Researcher: The target is a DUF35 domain-containing protein from Actinomycetes, possibly a single domain of it: MTTGVVPVAAYLALGDRPHLSGFRCANCDAVYLLRRSACSRCGGAEFGARVDLGDTGVVTAATVVHRAPPGVHTPFVSGVVALDGGGFVRTNLTGAVDDPVAAVGRRAVMRTRPIATDATGVQAIGYEFEVPEQS

The starting nanobody, numbered sequentially like the target, is: QLQLVESGGGLVQAGGSMRLSCAASGSTFDDIMGWHRQAPGKQRELVAAIYRGDTDYDDSVKGRFTISRDNTKNTVYLQMNSLKVEDTAVYYCARTSEVSLTHFYWGQGTQVTVSS

Structure prediction before any mutation:
Amino acid sequence: MTTGVVPVAAYLALGDRPHLSGFRCANCDAVYLLRRSACSRCGGAEFGARVDLGDTGVVTAATVVHRAPPGVHTPFVSGVVALDGGGFVRTNLTGAVDDPVAAVGRRAVMRTRPIATDATGVQAIGYEFEVPEQS
Amino acid sequence: QLQLVESGGGLVQAGGSMRLSCAASGSTFDDIMGWHRQAPGKQRELVAAIYRGDTDYDDSVKGRFTISRDNTKNTVYLQMNSLKVEDTAVYYCARTSEVSLTHFYWGQGTQVTVSS
């Protein structure tokens, strides 16, 4: 029986090396996870092909989420990662994030996992970023 | 708890147009909305996505399909023009919360059949 996987977002590339992807403004180098008609930083309309933004980066924001829609376990840590290839992604943060303030500035690594399966067996693959324990 | 209901599918001749609708039971403004499709015997593939004003498309539909959103109706649309037989598939609306990855939802799907 063939089952499929799909990413939860267009900017999540699956395959042998999962990574995030996006579009770089040709004029000012601003990076967006989805294609835009115009760059919000410079107003330019020229973007190249979708590029690899990597699967690692630096945590730039983190907060504890205490209220979420039904079915979501709380609390959890949500944050923003500045990707090594450019751009910013909102993500759940795991690992060494007991103190979210201390997590800002730390490096994080993307991990993928199934988060939903439909009635035909197709899995939705999501992502999160892990802040490794220091050793 | 969130429901997605697709409509607008059916039979259409190659070269024709069709608009799919996806009605959501709550606000979609802060979520990534998308359309996926699955042809018989093929893997399900992302067709188009929208997040606020940002959109993206699979290369096979770029220039022919347009995703859009009406926030006052909590409805996402897929306008499909210049349809080809290879566009025949079940089309699924999908919703992902930008805050939590555990809120990914599929609609029930709507069949689009393009005849030559």
């Amino acid at each position: 029986m063939t089952t499929g996987v799909v990413p939860v977002a267009a900017y999540l590339a699956l395959g042998d090396r999962p990574h995030l992807s996006g579009f770089r403004c040709a004029n000012c180098d601003a990076v967006y996870l989805l294609r835009r008609s115009a760059c919000s930083r410079c107003g330019g309309a020229e973007f190249g092909a979708r590029v690899d933004l990597g699967d690692t980066g630096v945590v730039t924001a983190a907060t504890v989420v205490h209220r979420a829609p039904p079915g979501v376990h709380t609390p959890f840590v949500s944050g923003v990662v500045a990707l090594d290839g450019g751009g910013f992604v909102r993500t759940n943060l795991t690992g060494a994030v007991d103190d979210p303030v201390a997590a800002v500035g730390r490096r994080a690594v993307m991990r993928t996992r199934p988060i939903a399966t439909d009635a035909t067996g197709v899995q939705a693959i999501g992502y999160e970023f892990e802040v490794p324990e220091q050793s | 708890q969130l429901q997605l209901v697709e409509s607008g599918g059916g039979l259409v001749q190659a070269g024709g147009s069709m608009r799919l609708s996806c009605a959501a039971s709550g606000s979609t403004f802060d979520d990534i909305m998308g359309w996926h499709r699955q042809a018989p015997g093929k893997q399900r593939e992302l067709v188009a996505a929208i997040y606020r004003g940002d959109t993206d498309y699979d290369d096979s539909v770029k220039g022919r399909f347009t995703i859009s959103r009406d926030n006052t109706k909590n409805t996402v649309y897929l306008q499909m023009n210049s349809l080809k037989v290879e566009d025949t598939a079940v089309y699924y609306c999908a919703r992902t919360s930008e805050v939590s990855l555990t809120h990914f939802y599929w609609g029930q799907g709507t069949q689009v059949t393009v005849s030559s």

Modeller: Every structure and effect described here is computed by a predictive model rather than measured.

Researcher: What does p.Ser100Thr do in the binder's CDR3?

Modeller: It ranks about level with the start, which remains the working design. Serine only grazes the target's Val72, Phe76 and Asn92. Threonine rests against Phe76 and forms a backbone hydrogen bond to Asn92, without evident benefit.

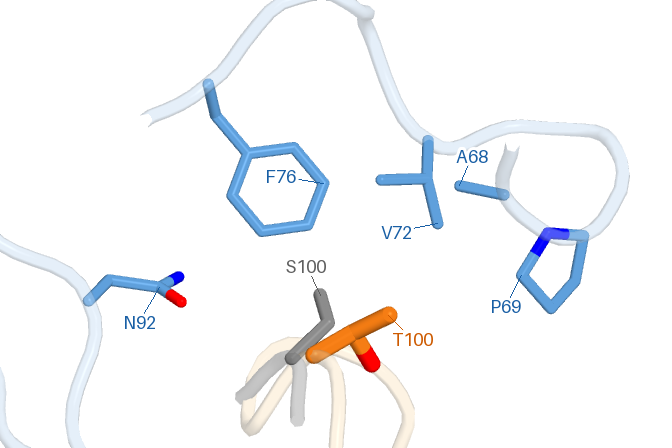
The binder's p.Ser100Thr, old side chain gray and new orange, with target residues including Val72, Phe76 and Asn92 in blue. Throughout, dashed lines are the polar contacts of just the one model drawn; only those that persist from model to model count as bonds in the text.

Researcher: And p.Thr96Phe, also in CDR3?

Modeller: This is a far better predicted binder and becomes the working design. Threonine touches target Val8 and hydrogen-bonds to its backbone. Phenylalanine gives up that bond but contacts both Val8 and target Ile115, while binder Glu98 gains a backbone hydrogen bond to target Arg90. A larger nonpolar side chain probably suits this hydrophobic patch.

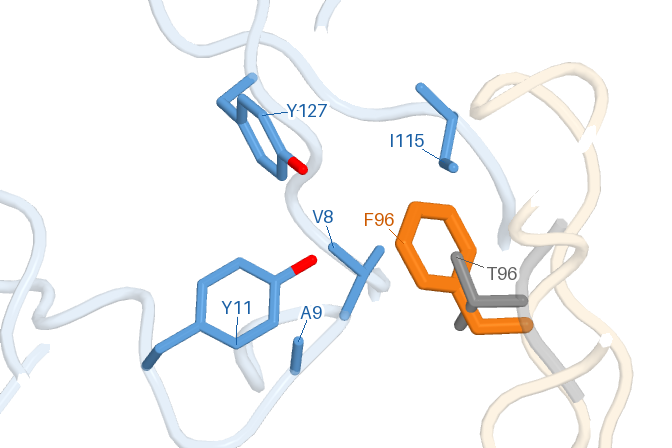
Mutation p.Thr96Phe with target Val8, Tyr11, Ile115 and Tyr127.

Researcher: What about p.Thr55Asp in CDR2?

Modeller: It is predicted to be harmless, but brings no gain and is not kept. Either residue hydrogen-bonds to target Arg35 backbone to backbone, which needs no particular side chain.

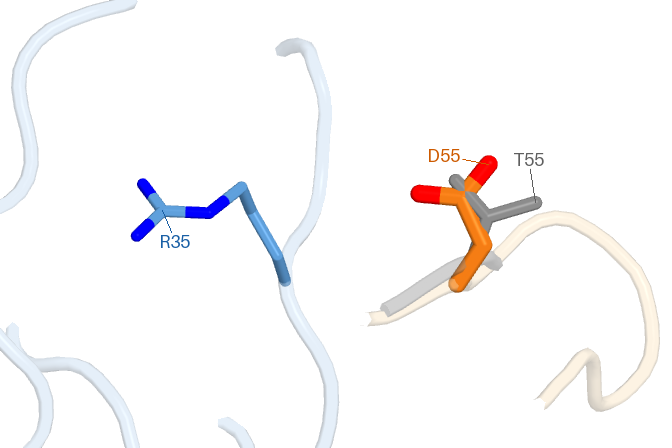
Mutation p.Thr55Asp beside target Arg35.

Researcher: How does p.Phe96Asp fare?

Modeller: It ranks far lower, so Phe96 stays. The model cannot place this design reliably, leaving its contacts unknown. Presumably a carboxylate is a poor replacement for a ring lying against target Val8 and Ile115.

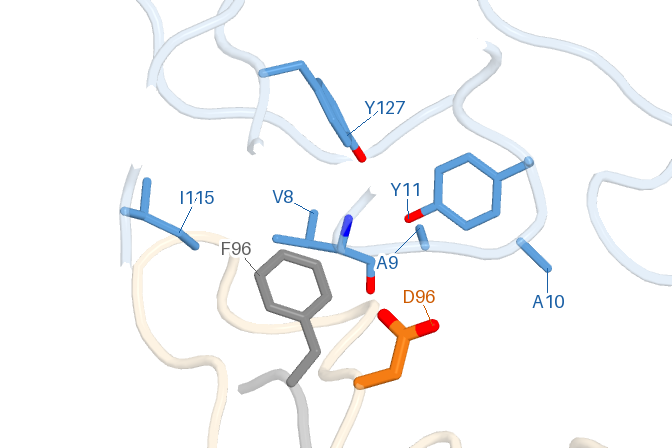
Mutation p.Phe96Asp with target Val8, Tyr11 and Ile115.

Researcher: And p.His103Trp in CDR3?

Modeller: The ranking hardly moves, and the working design is unchanged. Tryptophan keeps histidine's contact with target Val72 and adds Pro69. Binder Phe96 also reaches target Tyr127, while binder Arg44 loses its hydrogen bond to target Thr120.

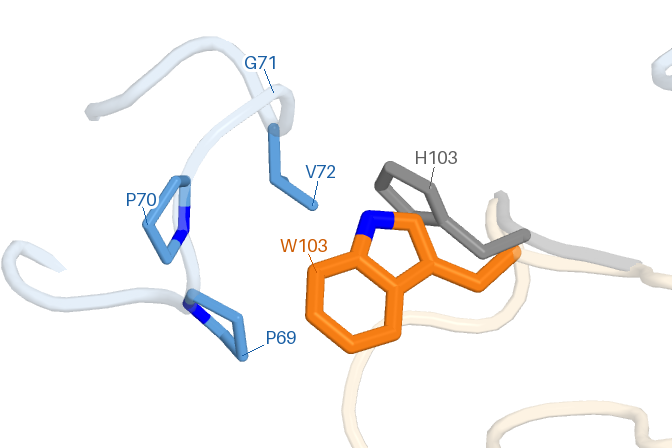
Mutation p.His103Trp alongside target Pro69 through Val72.

Researcher: What happens with p.Asp54Trp in CDR2?

Modeller: By the model, it is about as likely to bind, so Asp54 stays. Both residues lie against target Leu34 and Arg36, but tryptophan forfeits the salt bridge to Arg36. That charge pair appears replaceable.

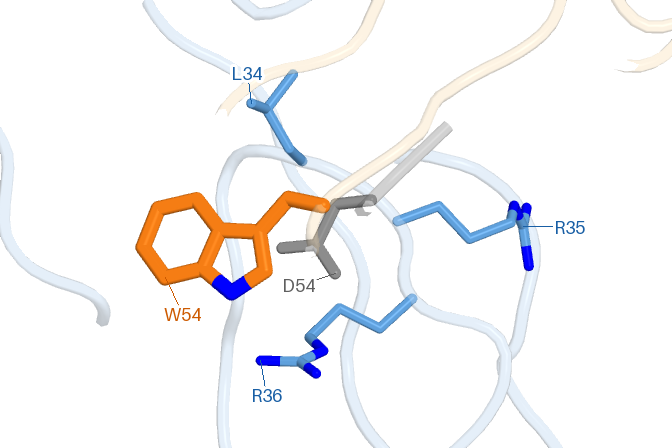
Mutation p.Asp54Trp with target Leu34, Arg35 and Arg36.

Researcher: And p.Asp54Tyr?

Modeller: It also ties with the working design and is set aside. Tyrosine contacts target Leu34, Arg35 and Arg36, exchanging the Arg36 salt bridge for a hydrogen bond. Binder Thr55 loses its backbone bond to Arg35.

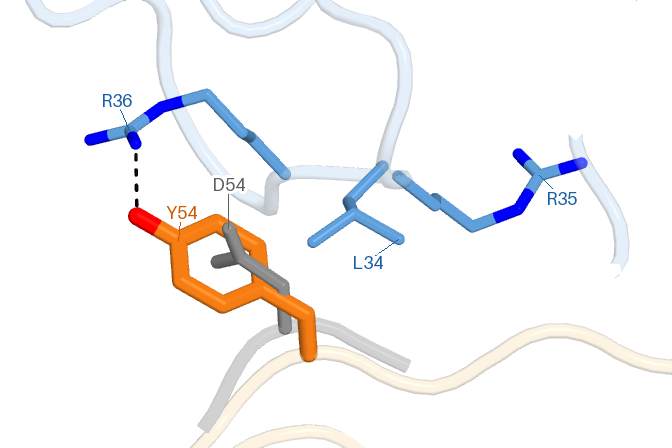
Mutation p.Asp54Tyr with target Leu34, Arg35 and Arg36.

Researcher: Back in CDR3, what does p.Phe96Leu do?

Modeller: It performs similarly in silico, and Phe96 is retained. Leucine touches target Val8 but not Ile115, so reaching Ile115 seems optional here. Elsewhere, binder Leu46, Val99 and His103 gain contacts with target Ala9, Pro69 and Gly71 respectively. Binder Ile32 loses target Tyr11, and binder Arg44 loses target Val6 and Thr120.

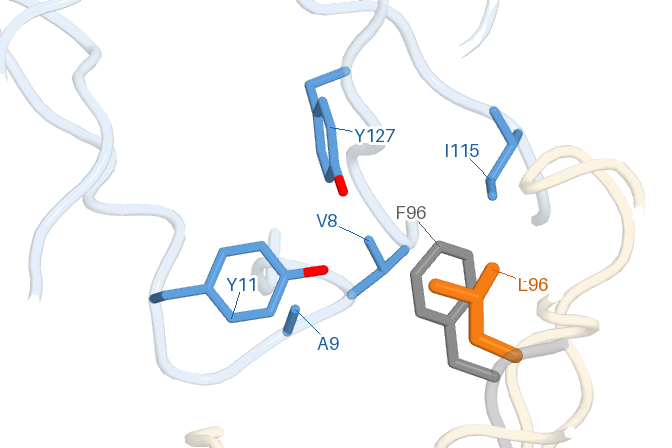
Mutation p.Phe96Leu with target Val8, Ala9, Tyr11 and Ile115.

Researcher: How about p.Tyr51Thr in CDR2?

Modeller: It ranks about the same and is not carried forward. Threonine sits against target Leu34, which tyrosine only brushes. Binder Asp56 gains a salt bridge to target Arg35 but leaves target Phe23, and binder Thr55 loses its backbone bond. These changes may cancel.

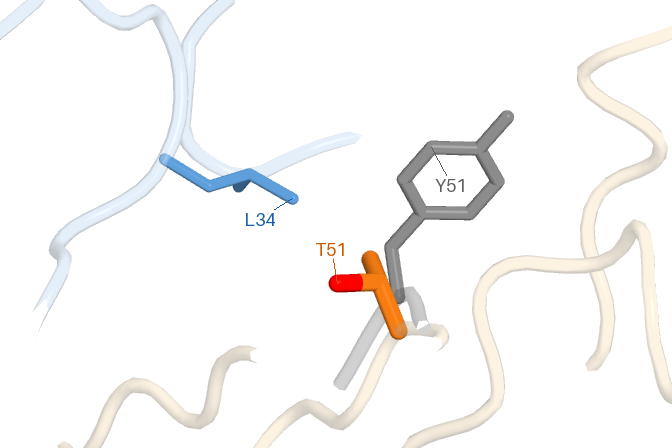
Mutation p.Tyr51Thr beside target Leu34.

Researcher: What does p.Phe96Ile give?

Modeller: A poorer predicted binder, so phenylalanine remains. Like leucine, isoleucine keeps only target Val8, and binder His103 gains a hydrogen bond to the backbone of target Gly71. Here, however, binder Glu98 loses its backbone bond to target Arg90. Isoleucine and the original threonine both branch at the beta carbon, which may disfavor the loop shape supporting that bond.

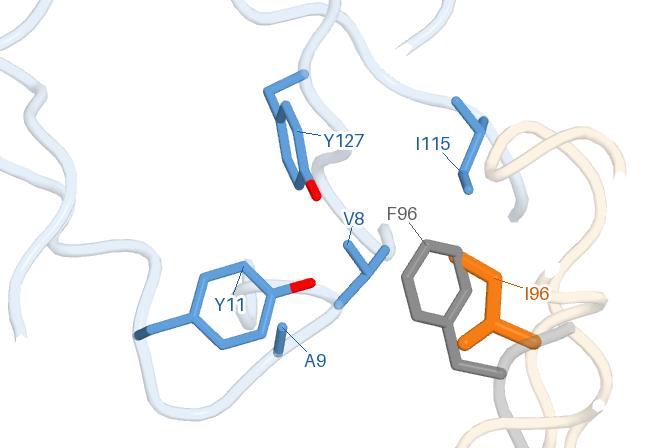
Mutation p.Phe96Ile with target Val8, Ile115 and Tyr127.

Researcher: And p.His103Leu in the same loop?

Modeller: It outperforms the working design in silico and is carried forward with Phe96. Leucine touches target Val72, as histidine does, and binder Arg44 loses its hydrogen bond to target Thr120, so the contacts do not explain the gain. Perhaps an aliphatic side chain fits beside valine better than the rings of histidine or tryptophan.

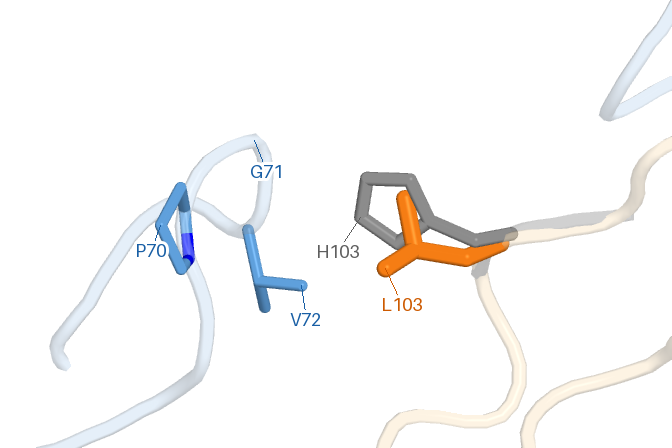
Mutation p.His103Leu with target Pro70, Gly71 and Val72.

Researcher: Next door, what about p.Phe104Arg?

Modeller: By the model, that design is far less likely to bind, and it is dropped. Phenylalanine nestles among target Val8, Ile115, Ala116 and Ala124. No dependable arrangement emerges with arginine, whose charge probably sits badly in this nonpolar cluster.

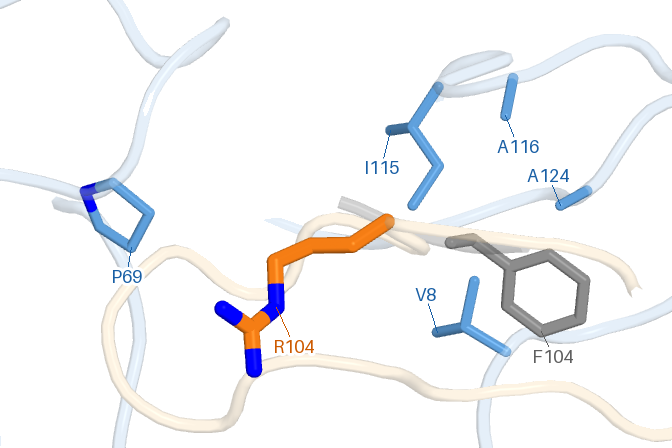
Mutation p.Phe104Arg with target Val8, Ile115, Ala116 and Ala124.

Researcher: And p.Phe104Val?

Modeller: It ranks far lower and is discarded. Valine retains target Val8, Ile115 and Ala124 but misses Ala116. Binder Thr55 loses its backbone bond, although binder Arg44 regains its bond to target Thr120. Being nonpolar appears insufficient: the site probably needs the ring's bulk or shape.

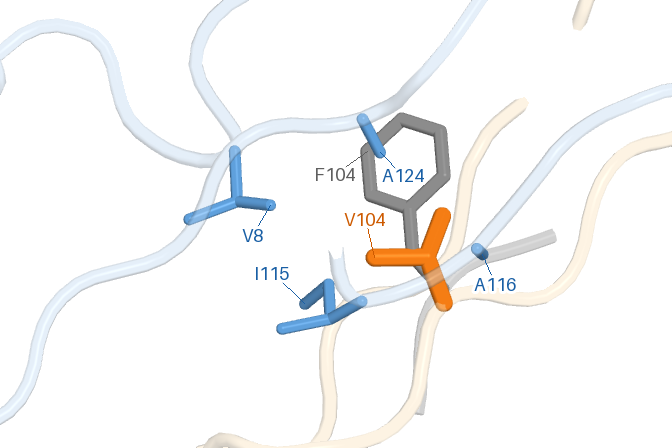
Mutation p.Phe104Val with target Val8, Ile115, Ala116 and Ala124.

Researcher: What about p.Phe104Glu?

Modeller: It is predicted to be very harmful, so Phe104 stays. Its placement is too uncertain to assign contacts. With both charges faring badly, losing the ring's hydrophobic packing is the likely common cause.

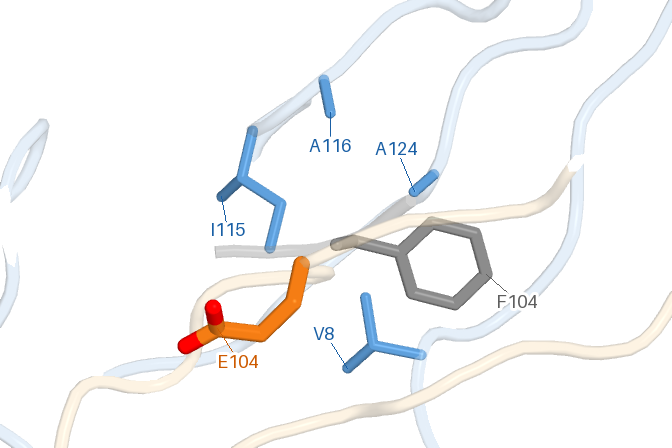
Mutation p.Phe104Glu with target Val8, Ile115, Ala116 and Ala124.

Researcher: How does p.Val99Ile in CDR3 compare?

Modeller: It is a comparable predicted binder and is not adopted. Both residues make a backbone hydrogen bond to target Arg90, and the extra carbon finds no new partner.

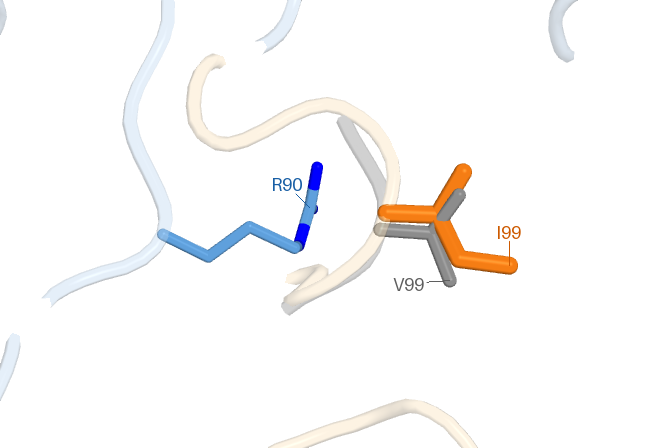
Mutation p.Val99Ile beside target Arg90.

Researcher: And p.Leu101Pro, further along CDR3?

Modeller: It underperforms in silico, so Leu101 remains. Proline keeps the contact with target Thr91 and adds Asn92, and binder Phe96 reaches target Tyr127. However, binder Glu98 and Thr55 lose their backbone bonds, and binder Asp56 leaves target Phe23. Proline's rigid backbone may reshape the loop and shift the binder.

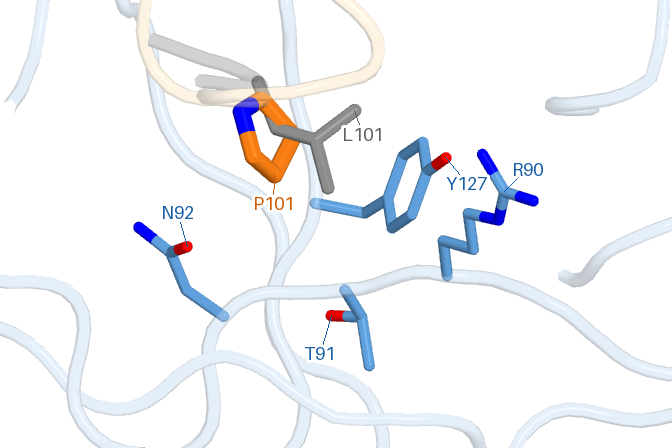
Mutation p.Leu101Pro with target Arg90, Thr91, Asn92 and Tyr127.

Researcher: What does p.Asp56Ala do in CDR2?

Modeller: It ranks lower and is not kept. Aspartate contacts target Ala10 and Phe23 and forms a salt bridge with target Arg50. Alanine merely skims target Ala10, Leu34 and Arg50, and binder Val99 loses its backbone bond to target Arg90. The missing charge pair plausibly contributes, though this mutation cannot separate charge from size.

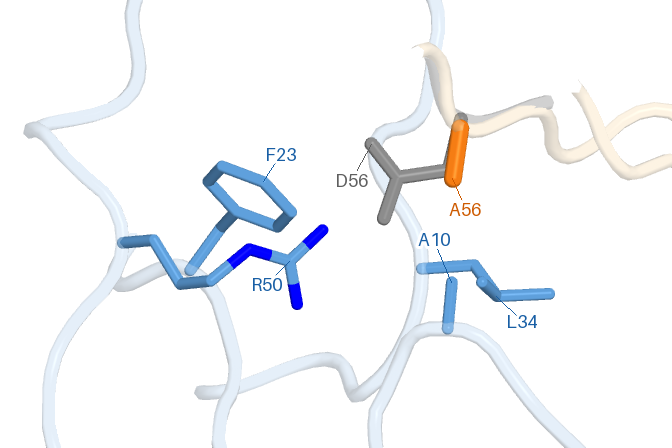
Mutation p.Asp56Ala with target Ala10, Phe23, Leu34 and Arg50.

Researcher: Which design is best overall?

Modeller: The one combining p.Thr96Phe and p.His103Leu. It ranks far higher than the start, with moderate confidence in its predicted interface. Its sequence is: QLQLVESGGGLVQAGGSMRLSCAASGSTFDDIMGWHRQAPGKQRELVAAIYRGDTDYDDSVKGRFTISRDNTKNTVYLQMNSLKVEDTAVYYCARFSEVSLTLFYWGQGTQVTVSS

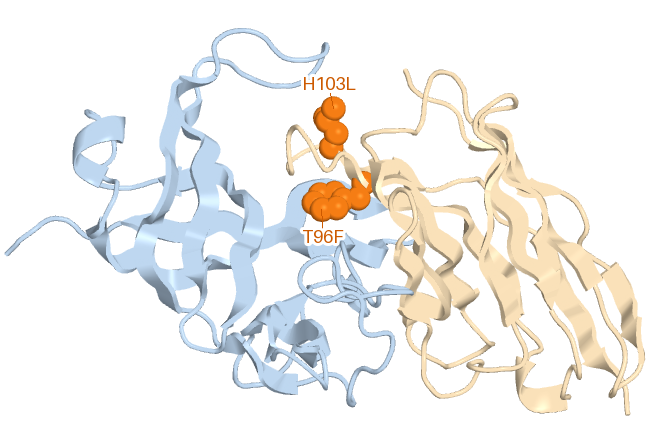
The final complex, target pale blue and binder pale orange, with the side chains from p.Thr96Phe and p.His103Leu as orange spheres.

Researcher: What does this target want from a binder?

Modeller: The predictions chiefly favor nonpolar CDR3 side chains over the target's Val8 and Ile115 patch. Binder position 104 prefers phenylalanine to valine or either charge. Position 96 takes phenylalanine or leucine, with threonine, isoleucine and aspartate best avoided. Leucine is favored at 103, beside target Val72.

They also favor keeping binder Asp56 opposite target Arg50, preserving CDR3's backbone bonds to target Arg90, and avoiding proline at binder position 101. Binder positions 51, 54, 55, 99 and 100 tolerate the substitutions tried, without gain. The binder's framework residues Arg44 and Trp106 contact target Val6, Asp118 and Val122 in the model, but their importance is untested.